# Mutating a minibinder against a Methanomethylovorans protein

The target is a polyketide cyclase / dehydrase and lipid transport protein from Methanomethylovorans.

Target sequence: MKRICTTINIQALPKDVWEVLADLKEYHAWNPFITHVSGKLQIGELLEVQFKTNDFLKINLKPVVLNTEVNREIRWKGQFWVKGLLDGEHLFRIEEMEDGSVHFINCEKFTGLLVPLFMYLIKEDTENGFNAMNEQLKIIAEKRKANRDP

Starting binder sequence: GLSKEERKELYQSFLKKLSEFAASGGEEEDEEVMKVLRRFAEELLEAAKEKEGDDVEDEIDNFSDKFKSFGEDAGFDPKEAFAVLMKAFQKAA

Backbone model:
């Protein structure tokens, strides 16, 4: 089992981050890595998700929502083609810091036959995509806080 | 997790499906990569059919290295070849 995990500190409240993160229909407008999401953010529901890992590779999945906790966490699990080939469990986690700001965690856990090849070839592109998403989320959430508390 | 038998069946199914996609032809720009992937999949599938237990697990464990070698021997960047493989499976789904 292998993981790709990234984090970023966001100078905004958990609700500022959550409102961006949970608004799945708007991902196409801001998210450079997860370029499309549709479906209902509810445990057990299937989503339609598109990732762009680099200029040549777009991955379409229909992950199932495993957990959703307002202001805290979204977790989903998908499979490429069939179970056991290349399965990914994605975690977005919002952790409130002592000063009221957010430590945002963006991780994927991989299992399956193709994981060694995927990690060898695509890990860096995936990490860069996670970080690019994290930076945009930070910008938008901090802007939402600023607009709320001018 | 999957049993060794389930892993063998999954591996064979994956290789068979890859070979079928590669044989159906692809986009013009992907054609030469698809030919390499077809030969790669057919070779590995034949080897896997004749193996059981730990021998099949060794084949699965070596898949990453073999994929890289076939791509490089044919003059393709393994990252780009992997993208073609992923695209082929998404068209089938």
């Amino acid at each position: 089992m292998k993981r790709i995990c990234t984090t970023i500190n966001i100078q905004a409240l958990p609700k500022d981050v959550w409102e961006v993160l949970a608004d799945l229909k708007e991902y196409h407008a801001w998210n450079p890595f997860i370029t499309h999401v549709s479906g209902k953010l509810q445990i057990g529901e299937l989503l339609e998700v598109q990732f762009k890992t680099n200029d040549f590779l777009k991955i379409n999945l229909k992950p199932v929502v495993l957990n959703t906790e307002v202001n805290r966490e979204i977790r989903w699990k998908g499979q490429f083609w069939v179970k056991g080939l290349l399965d990914g469990e994605h975690l977005f986690r919002i952790e409130e810091m002592e000063d009221g700001s957010v430590h945002f965690i963006n991780c994927e856990k991989f299992t399956g036959l193709l994981v060694p090849l995927f990690m060898y070839l695509i890990k860096e592109d995936t990490e860069n995509g996670f970080n690019a998403m994290n930076e945009q989320l930070k910008i938008i959430a901090e802007k939402r806080k600023a607009n709320r508390d001018p | 997790g999957l049993s060794k038998e389930e892993r063998k069946e999954l591996y064979q199914s994956f290789l068979k499906k890859l070979s079928e996609f590669a044989a159906s032809g692809g986009e013009e720009e992907d054609e030469e990569v698809m030919k390499v992937l077809r030969r790669f999949a057919e070779e590995l599938l034949e080897a896997a059919k004749e193996k059981e237990g730990d021998d099949v697990e060794d084949e699965i464990d070596n898949f990453s290295d073999k994929f890289k070698s076939f791509g490089e021997d044919a003059g393709f960047d393994p990252k780009e070849a992997f993208a073609v493989l992923m695209k082929a499976f998404q068209k089938a789904a």

All structures and binding outcomes described here come from computation, and none has been measured.

## 1. What does R7->V do in the binder's helix 1?

Prediction: The mutant scores far below the parent sequence, the best design so far. Arginine only brushes target L113, and valine makes no lasting contact. So small a loss does not explain the drop, though valine's poor fit to helices may contribute.

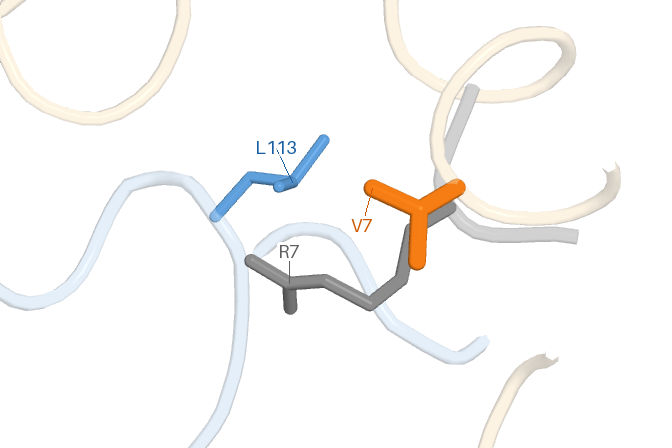
R7->V near target L113, with the old side chain gray, the new one orange and target residues blue. Only one of the repeated predictions is pictured each time, with dashes for its possible hydrogen bonds; the discussion ignores those that don't recur across predictions.

## 2. How does A83->W fare in helix 4?

Prediction: The modelled interaction gets much weaker. Alanine sits against target F56 and L57, whereas the tryptophan mutant cannot be placed reliably on the target. The patch is hydrophobic, but probably leaves too little room for a double ring.

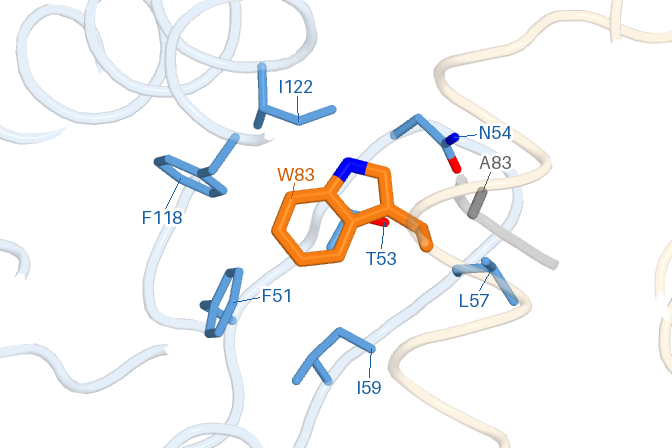
A83->W among target residues including F51, L57, I59 and F118.

## 3. What follows from L10->A in helix 1?

Prediction: This mutation is predicted to weaken binding greatly. Leucine rests on target loop residues G84 and L113, while alanine only grazes V82, K83 and L113. Binder P78 also loses target L121, and binder F89 loses target F80, suggesting that leucine's reach helps seat the whole binder.

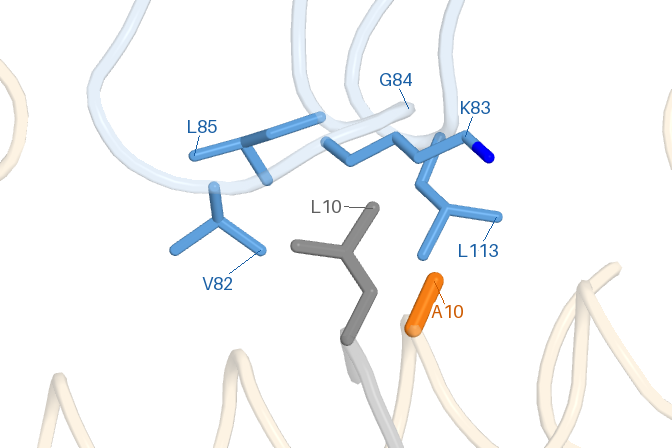
L10->A beside target V82, K83, G84, L85 and L113.

## 4. What is the effect of F14->N in helix 1?

Prediction: The mutant underperforms in silico by a wide margin. Phenylalanine lies against target L85 and L114, but with asparagine no dependable bound arrangement emerges. A small polar amide is probably a poor substitute for a ring covering leucines.

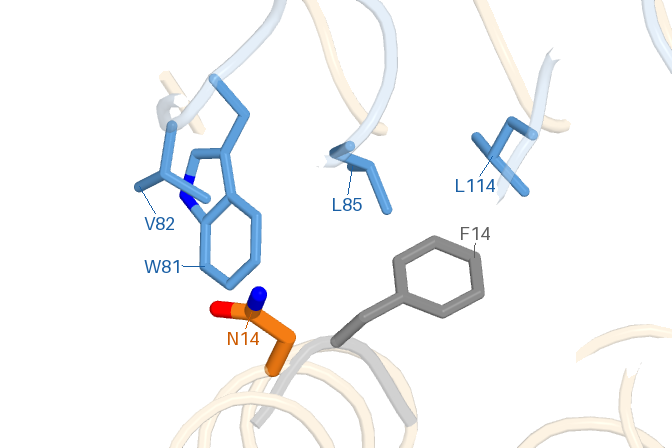
F14->N, overlaid on the parent sequence's pose, with target W81, V82, L85 and L114.

## 5. What happens when L10->F is paired with K68->M?

Prediction: The pair scores far below the parent sequence. Beforehand, L10 in helix 1 meets target G84 and L113, and K68 in helix 3 meets target Y120. The mutant's placement is too uncertain to assign new contacts, and neither mutation can be blamed individually.

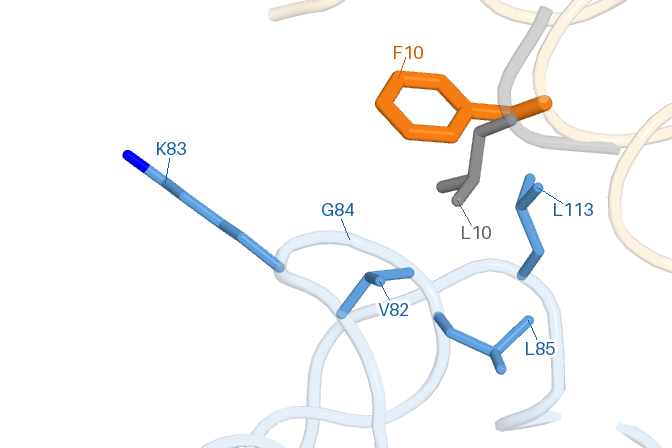
L10->F with target V82, K83, G84, L85 and L113.

## 6. How does the design respond to Y11->H in helix 1?

Prediction: Binding is predicted to weaken sharply. Tyrosine has only a glancing contact with target L113, yet the histidine mutant has no well-defined position on the target. That contact hardly explains the result; the larger ring may support the binder's own fold.

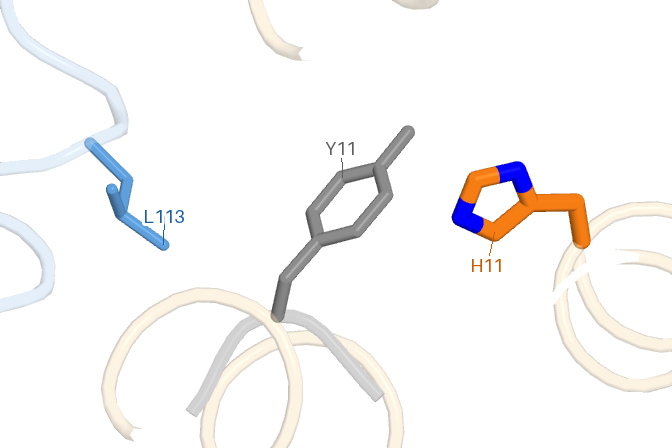
Y11->H, overlaid on the parent sequence's pose, near target L113.

## 7. What does L85->M do in helix 4?

Prediction: The modelled interaction gets stronger, and this mutant becomes the parent sequence. Binder L85 has no persistent target contact, whereas methionine just reaches target L114. Its longer, flexible side chain may fit the hydrophobic edge better, although so light a touch may not be the whole explanation.

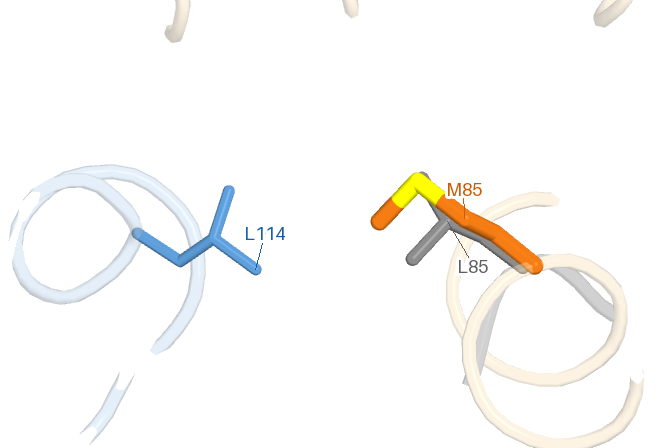
Binder L85->M beside target L114.

## 8. What comes of combining K79->R and A83->P in helix 4?

Prediction: Together they are predicted to weaken binding greatly. In the parent sequence, K79 forms a salt bridge with target D125 and A83 nestles against target F56 and L57. The mutant has no reliable bound position. Arginine keeps the charge, while proline tends to disrupt helices and is the likelier cause, but the effects are not separated.

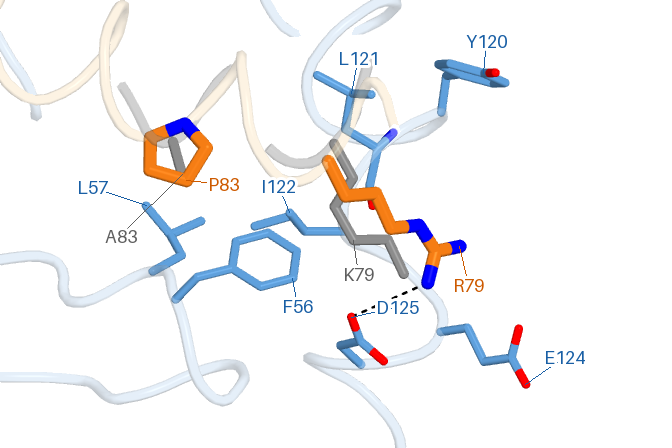
K79->R and A83->P with target residues including F56, L57, L121 and D125.

## 9. How does R7->H fare in helix 1?

Prediction: It scores about level with the parent sequence, which keeps R7. Histidine gives up the faint contact with target L113, just as valine does in mutant 1. That contact therefore seems dispensable, and valine's penalty probably has another source.

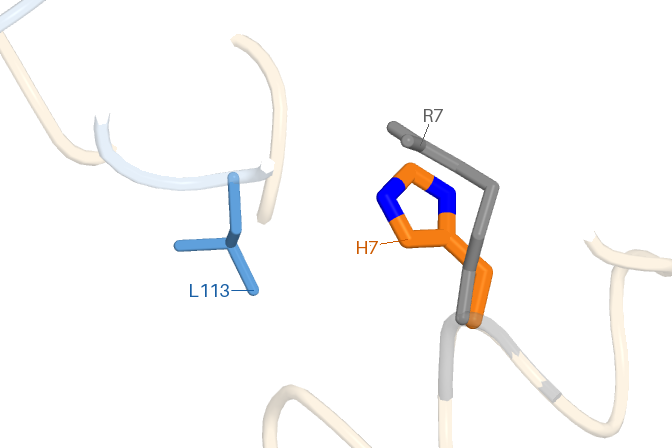
R7->H near target L113.

## 10. What do K68->V and E80->W do together?

Prediction: The mutant outperforms the parent sequence in silico, and both mutations are carried forward alongside M85. In helix 3, valine loses lysine's hydrogen bond to target Y120 but stays against that residue. In helix 4, tryptophan takes over glutamate's contact with target F56. Binder S64 also gains a hydrogen bond to the backbone of target L117 and parts from target P116.

Both mutations replace a charge with a hydrophobic group beside an aromatic ring, which plausibly suits this surface. Neither can be credited alone.

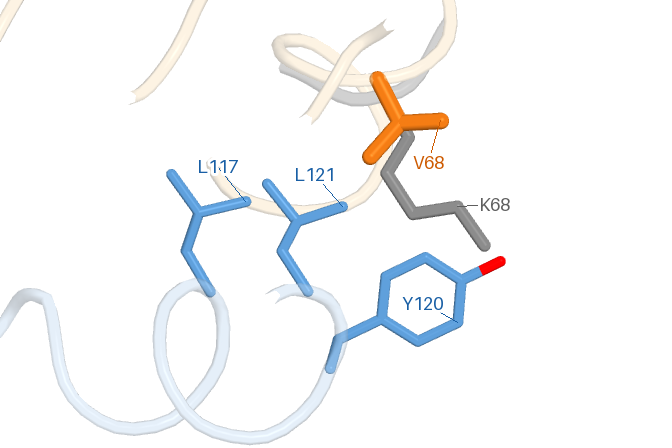
K68->V with target L117, Y120 and L121.

## 11. What is the effect of S64->K in helix 3?

Prediction: The modelled interaction is essentially unchanged, so S64 stays. Serine touches target L117 and hydrogen-bonds to its backbone. Lysine loses that bond but lies along target P116, L117 and Y120, so broader contact may offset the loss.

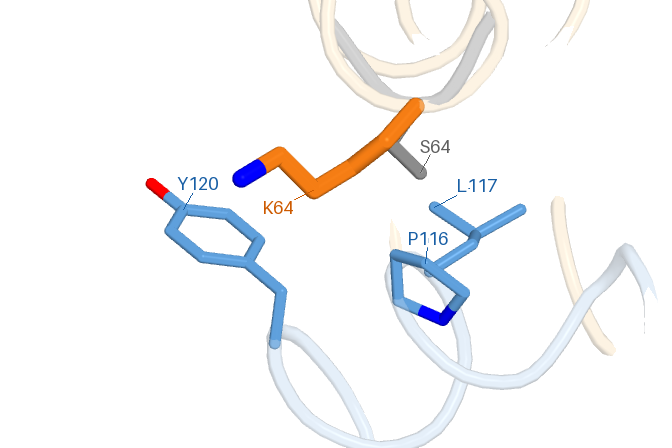
S64->K alongside target P116, L117 and Y120.

## 12. What happens with W80->R and A93->N?

Prediction: The mutant roughly matches the parent sequence in silico and is not kept. Arginine in helix 4 leans on target F56, as tryptophan does. At the binder's tail, asparagine skims target W81 where alanine has no regular contact, and binder I60 picks up target L113. These additions bring no evident net benefit.

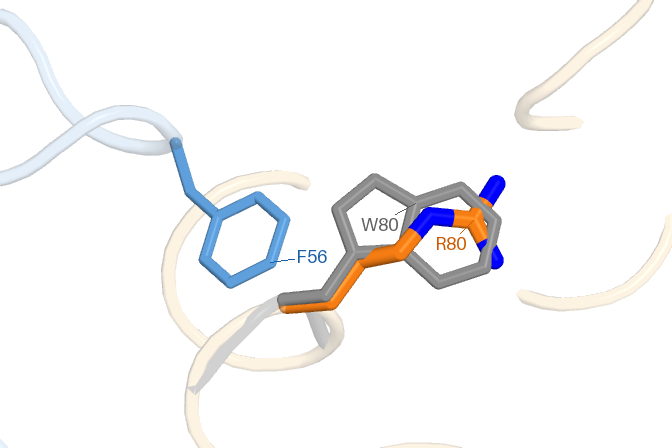
Binder W80->R beside target F56.

## 13. How do L10->W and F67->Y fare as a pair?

Prediction: The modelled interaction gets far weaker. In helix 1, tryptophan keeps leucine's contacts with target G84 and L113, adds target L85 and hydrogen-bonds to the backbone of target K83. In helix 3, tyrosine meets target L117 as phenylalanine does. Binder Y11, F14 and F63 settle against target L113, while F14 loses target L114.

The added contacts do not explain the drop. Crowding at position 10 or burial of the new hydroxyl at 67 could be responsible.

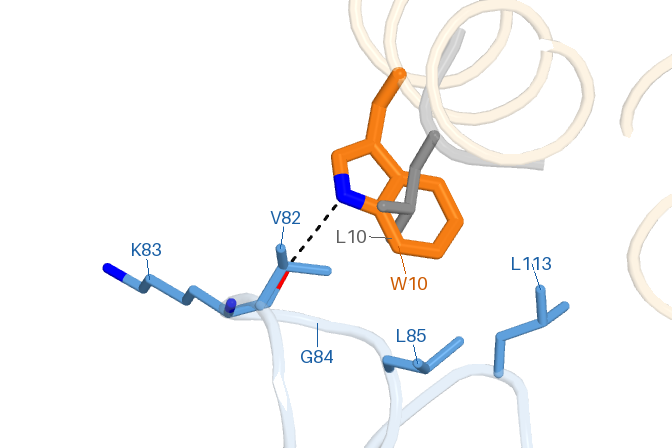
L10->W among target V82, K83, G84, L85 and L113.

## 14. What follows from Y11->W with Q90->S?

Prediction: The mutant scores below the parent sequence. In helix 1, tryptophan turns a light touch on target L113 into fuller contact. In helix 4, glutamine hydrogen-bonds to the backbone of target K58 and N60 and to the N60 side chain, and rests against target I59 and F80; serine merely grazes F80. Elsewhere, binder I60 gains target L113, and target L121 exchanges binder K79 for F67.

Serine is probably too short to sustain the hydrogen bonds, though a cost from W11 cannot be excluded.

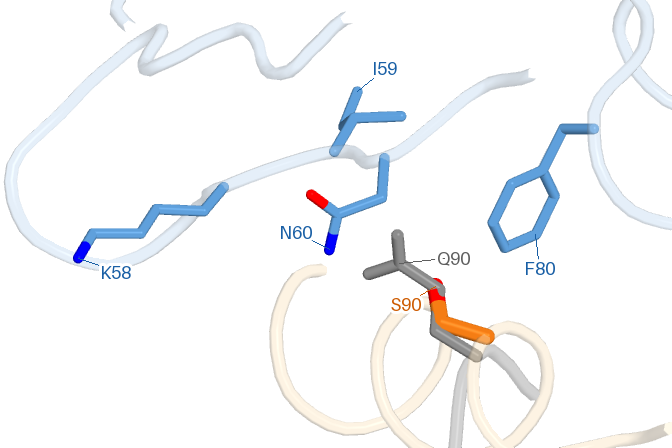
Q90->S with target K58, I59, N60 and F80.

## 15. What does W80->R do on its own?

Prediction: Predicted binding stays about the same, and W80 is retained. Tryptophan lies against target F56, while this time arginine holds no steady contact. The ring thus seems unnecessary, and the gain in mutant 10 may owe more to V68 or to removing glutamate.

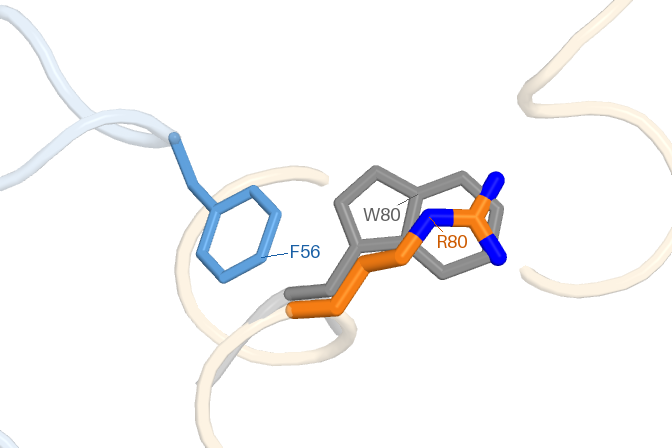
Binder W80->R near target F56.

## 16. What comes of F14->W together with A83->S?

Prediction: This pair heavily underperforms the parent sequence in silico. In helix 1, tryptophan keeps phenylalanine's contacts with target L85 and L114 and adds W81. In helix 4, serine keeps alanine's contacts with target F56 and L57 and adds a hydrogen bond to the F56 backbone. The contacts alone leave the drop unexplained; extra bulk at 14 or a polar group in the hydrophobic setting of 83 may be costly.

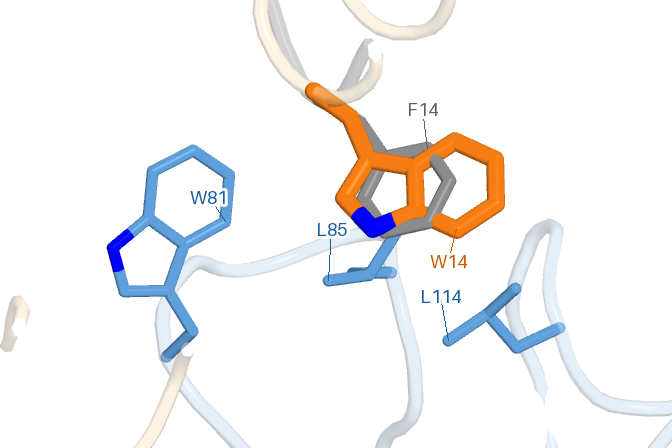
F14->W with target W81, L85 and L114.

## 17. How does the design respond to K79->D in helix 4?

Prediction: The mutation is predicted to weaken binding severely. Lysine lies across target F56 and L121 and forms a salt bridge with target D125. Aspartate loses the bridge and scarcely reaches F56 and L121, while binder P78 also loses target L121. The shorter side chain probably sacrifices hydrophobic contact, and its negative charge may repel D125.

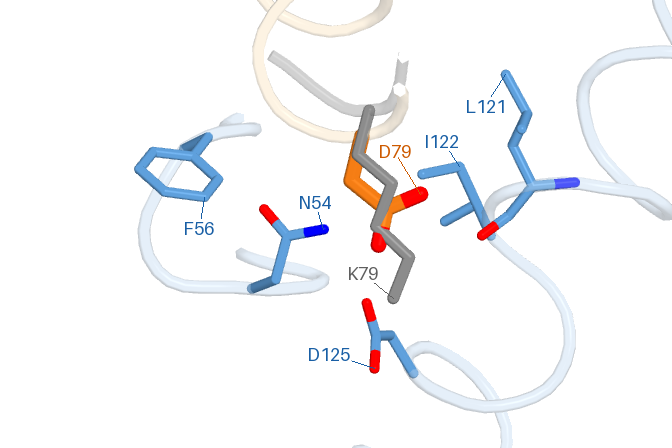
K79->D with target N54, F56, L121, I122 and D125.

## What does this target want from a binder?

The best design overall is mutant 10, which carries K68->V, E80->W and L85->M. It scores far above the starting design, and its interface is predicted with confidence.

Final binder sequence: GLSKEERKELYQSFLKKLSEFAASGGEEEDEEVMKVLRRFAEELLEAAKEKEGDDVEDEIDNFSDKFVSFGEDAGFDPKWAFAVMMKAFQKAA

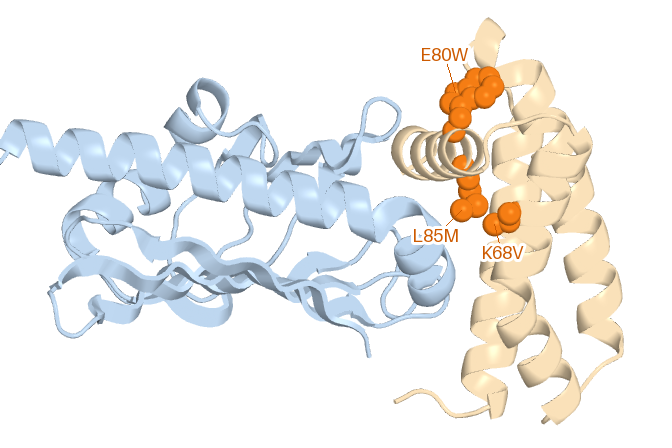
The whole final complex, with the target pale blue, the binder pale orange and the side chains changed by K68->V, E80->W and L85->M as orange spheres.

The predictions favor a closely fitted hydrophobic face spanning binder helices 1, 3 and 4. In helix 1, L10 meets target G84 and L113, F14 covers target L85 and L114, and K17 leans on target W81. In helix 3, F63, F67 and V68 meet target L114, L117 and Y120 respectively. In helix 4, F82 sits among target L57, L117, F118, L121 and I122, small A83 fits against target F56 and L57, and M86 and F89 cover target F80. Several of these, including F82, are never mutated, so their importance is inferred from contacts alone.

The favored polar groups are a long, positive side chain at binder 79 for target D125, and glutamine at 90 for the target strand at K58 and N60. Methionine is preferred to leucine at binder 85, and V68 with W80 helps as a pair. Binder positions 7, 64 and 80 allow some freedom, accepting histidine, lysine and arginine respectively.

The predictions argue against valine at binder 7, alanine at 10, histidine at 11, asparagine at 14, aspartate at 79 and tryptophan at 83. Larger rings at 10 or 14, proline or serine at 83, and serine at 90 also look unfavorable, though they appear only in double mutants. At these central positions, the predictions favor keeping side-chain size and polarity over adding contacts.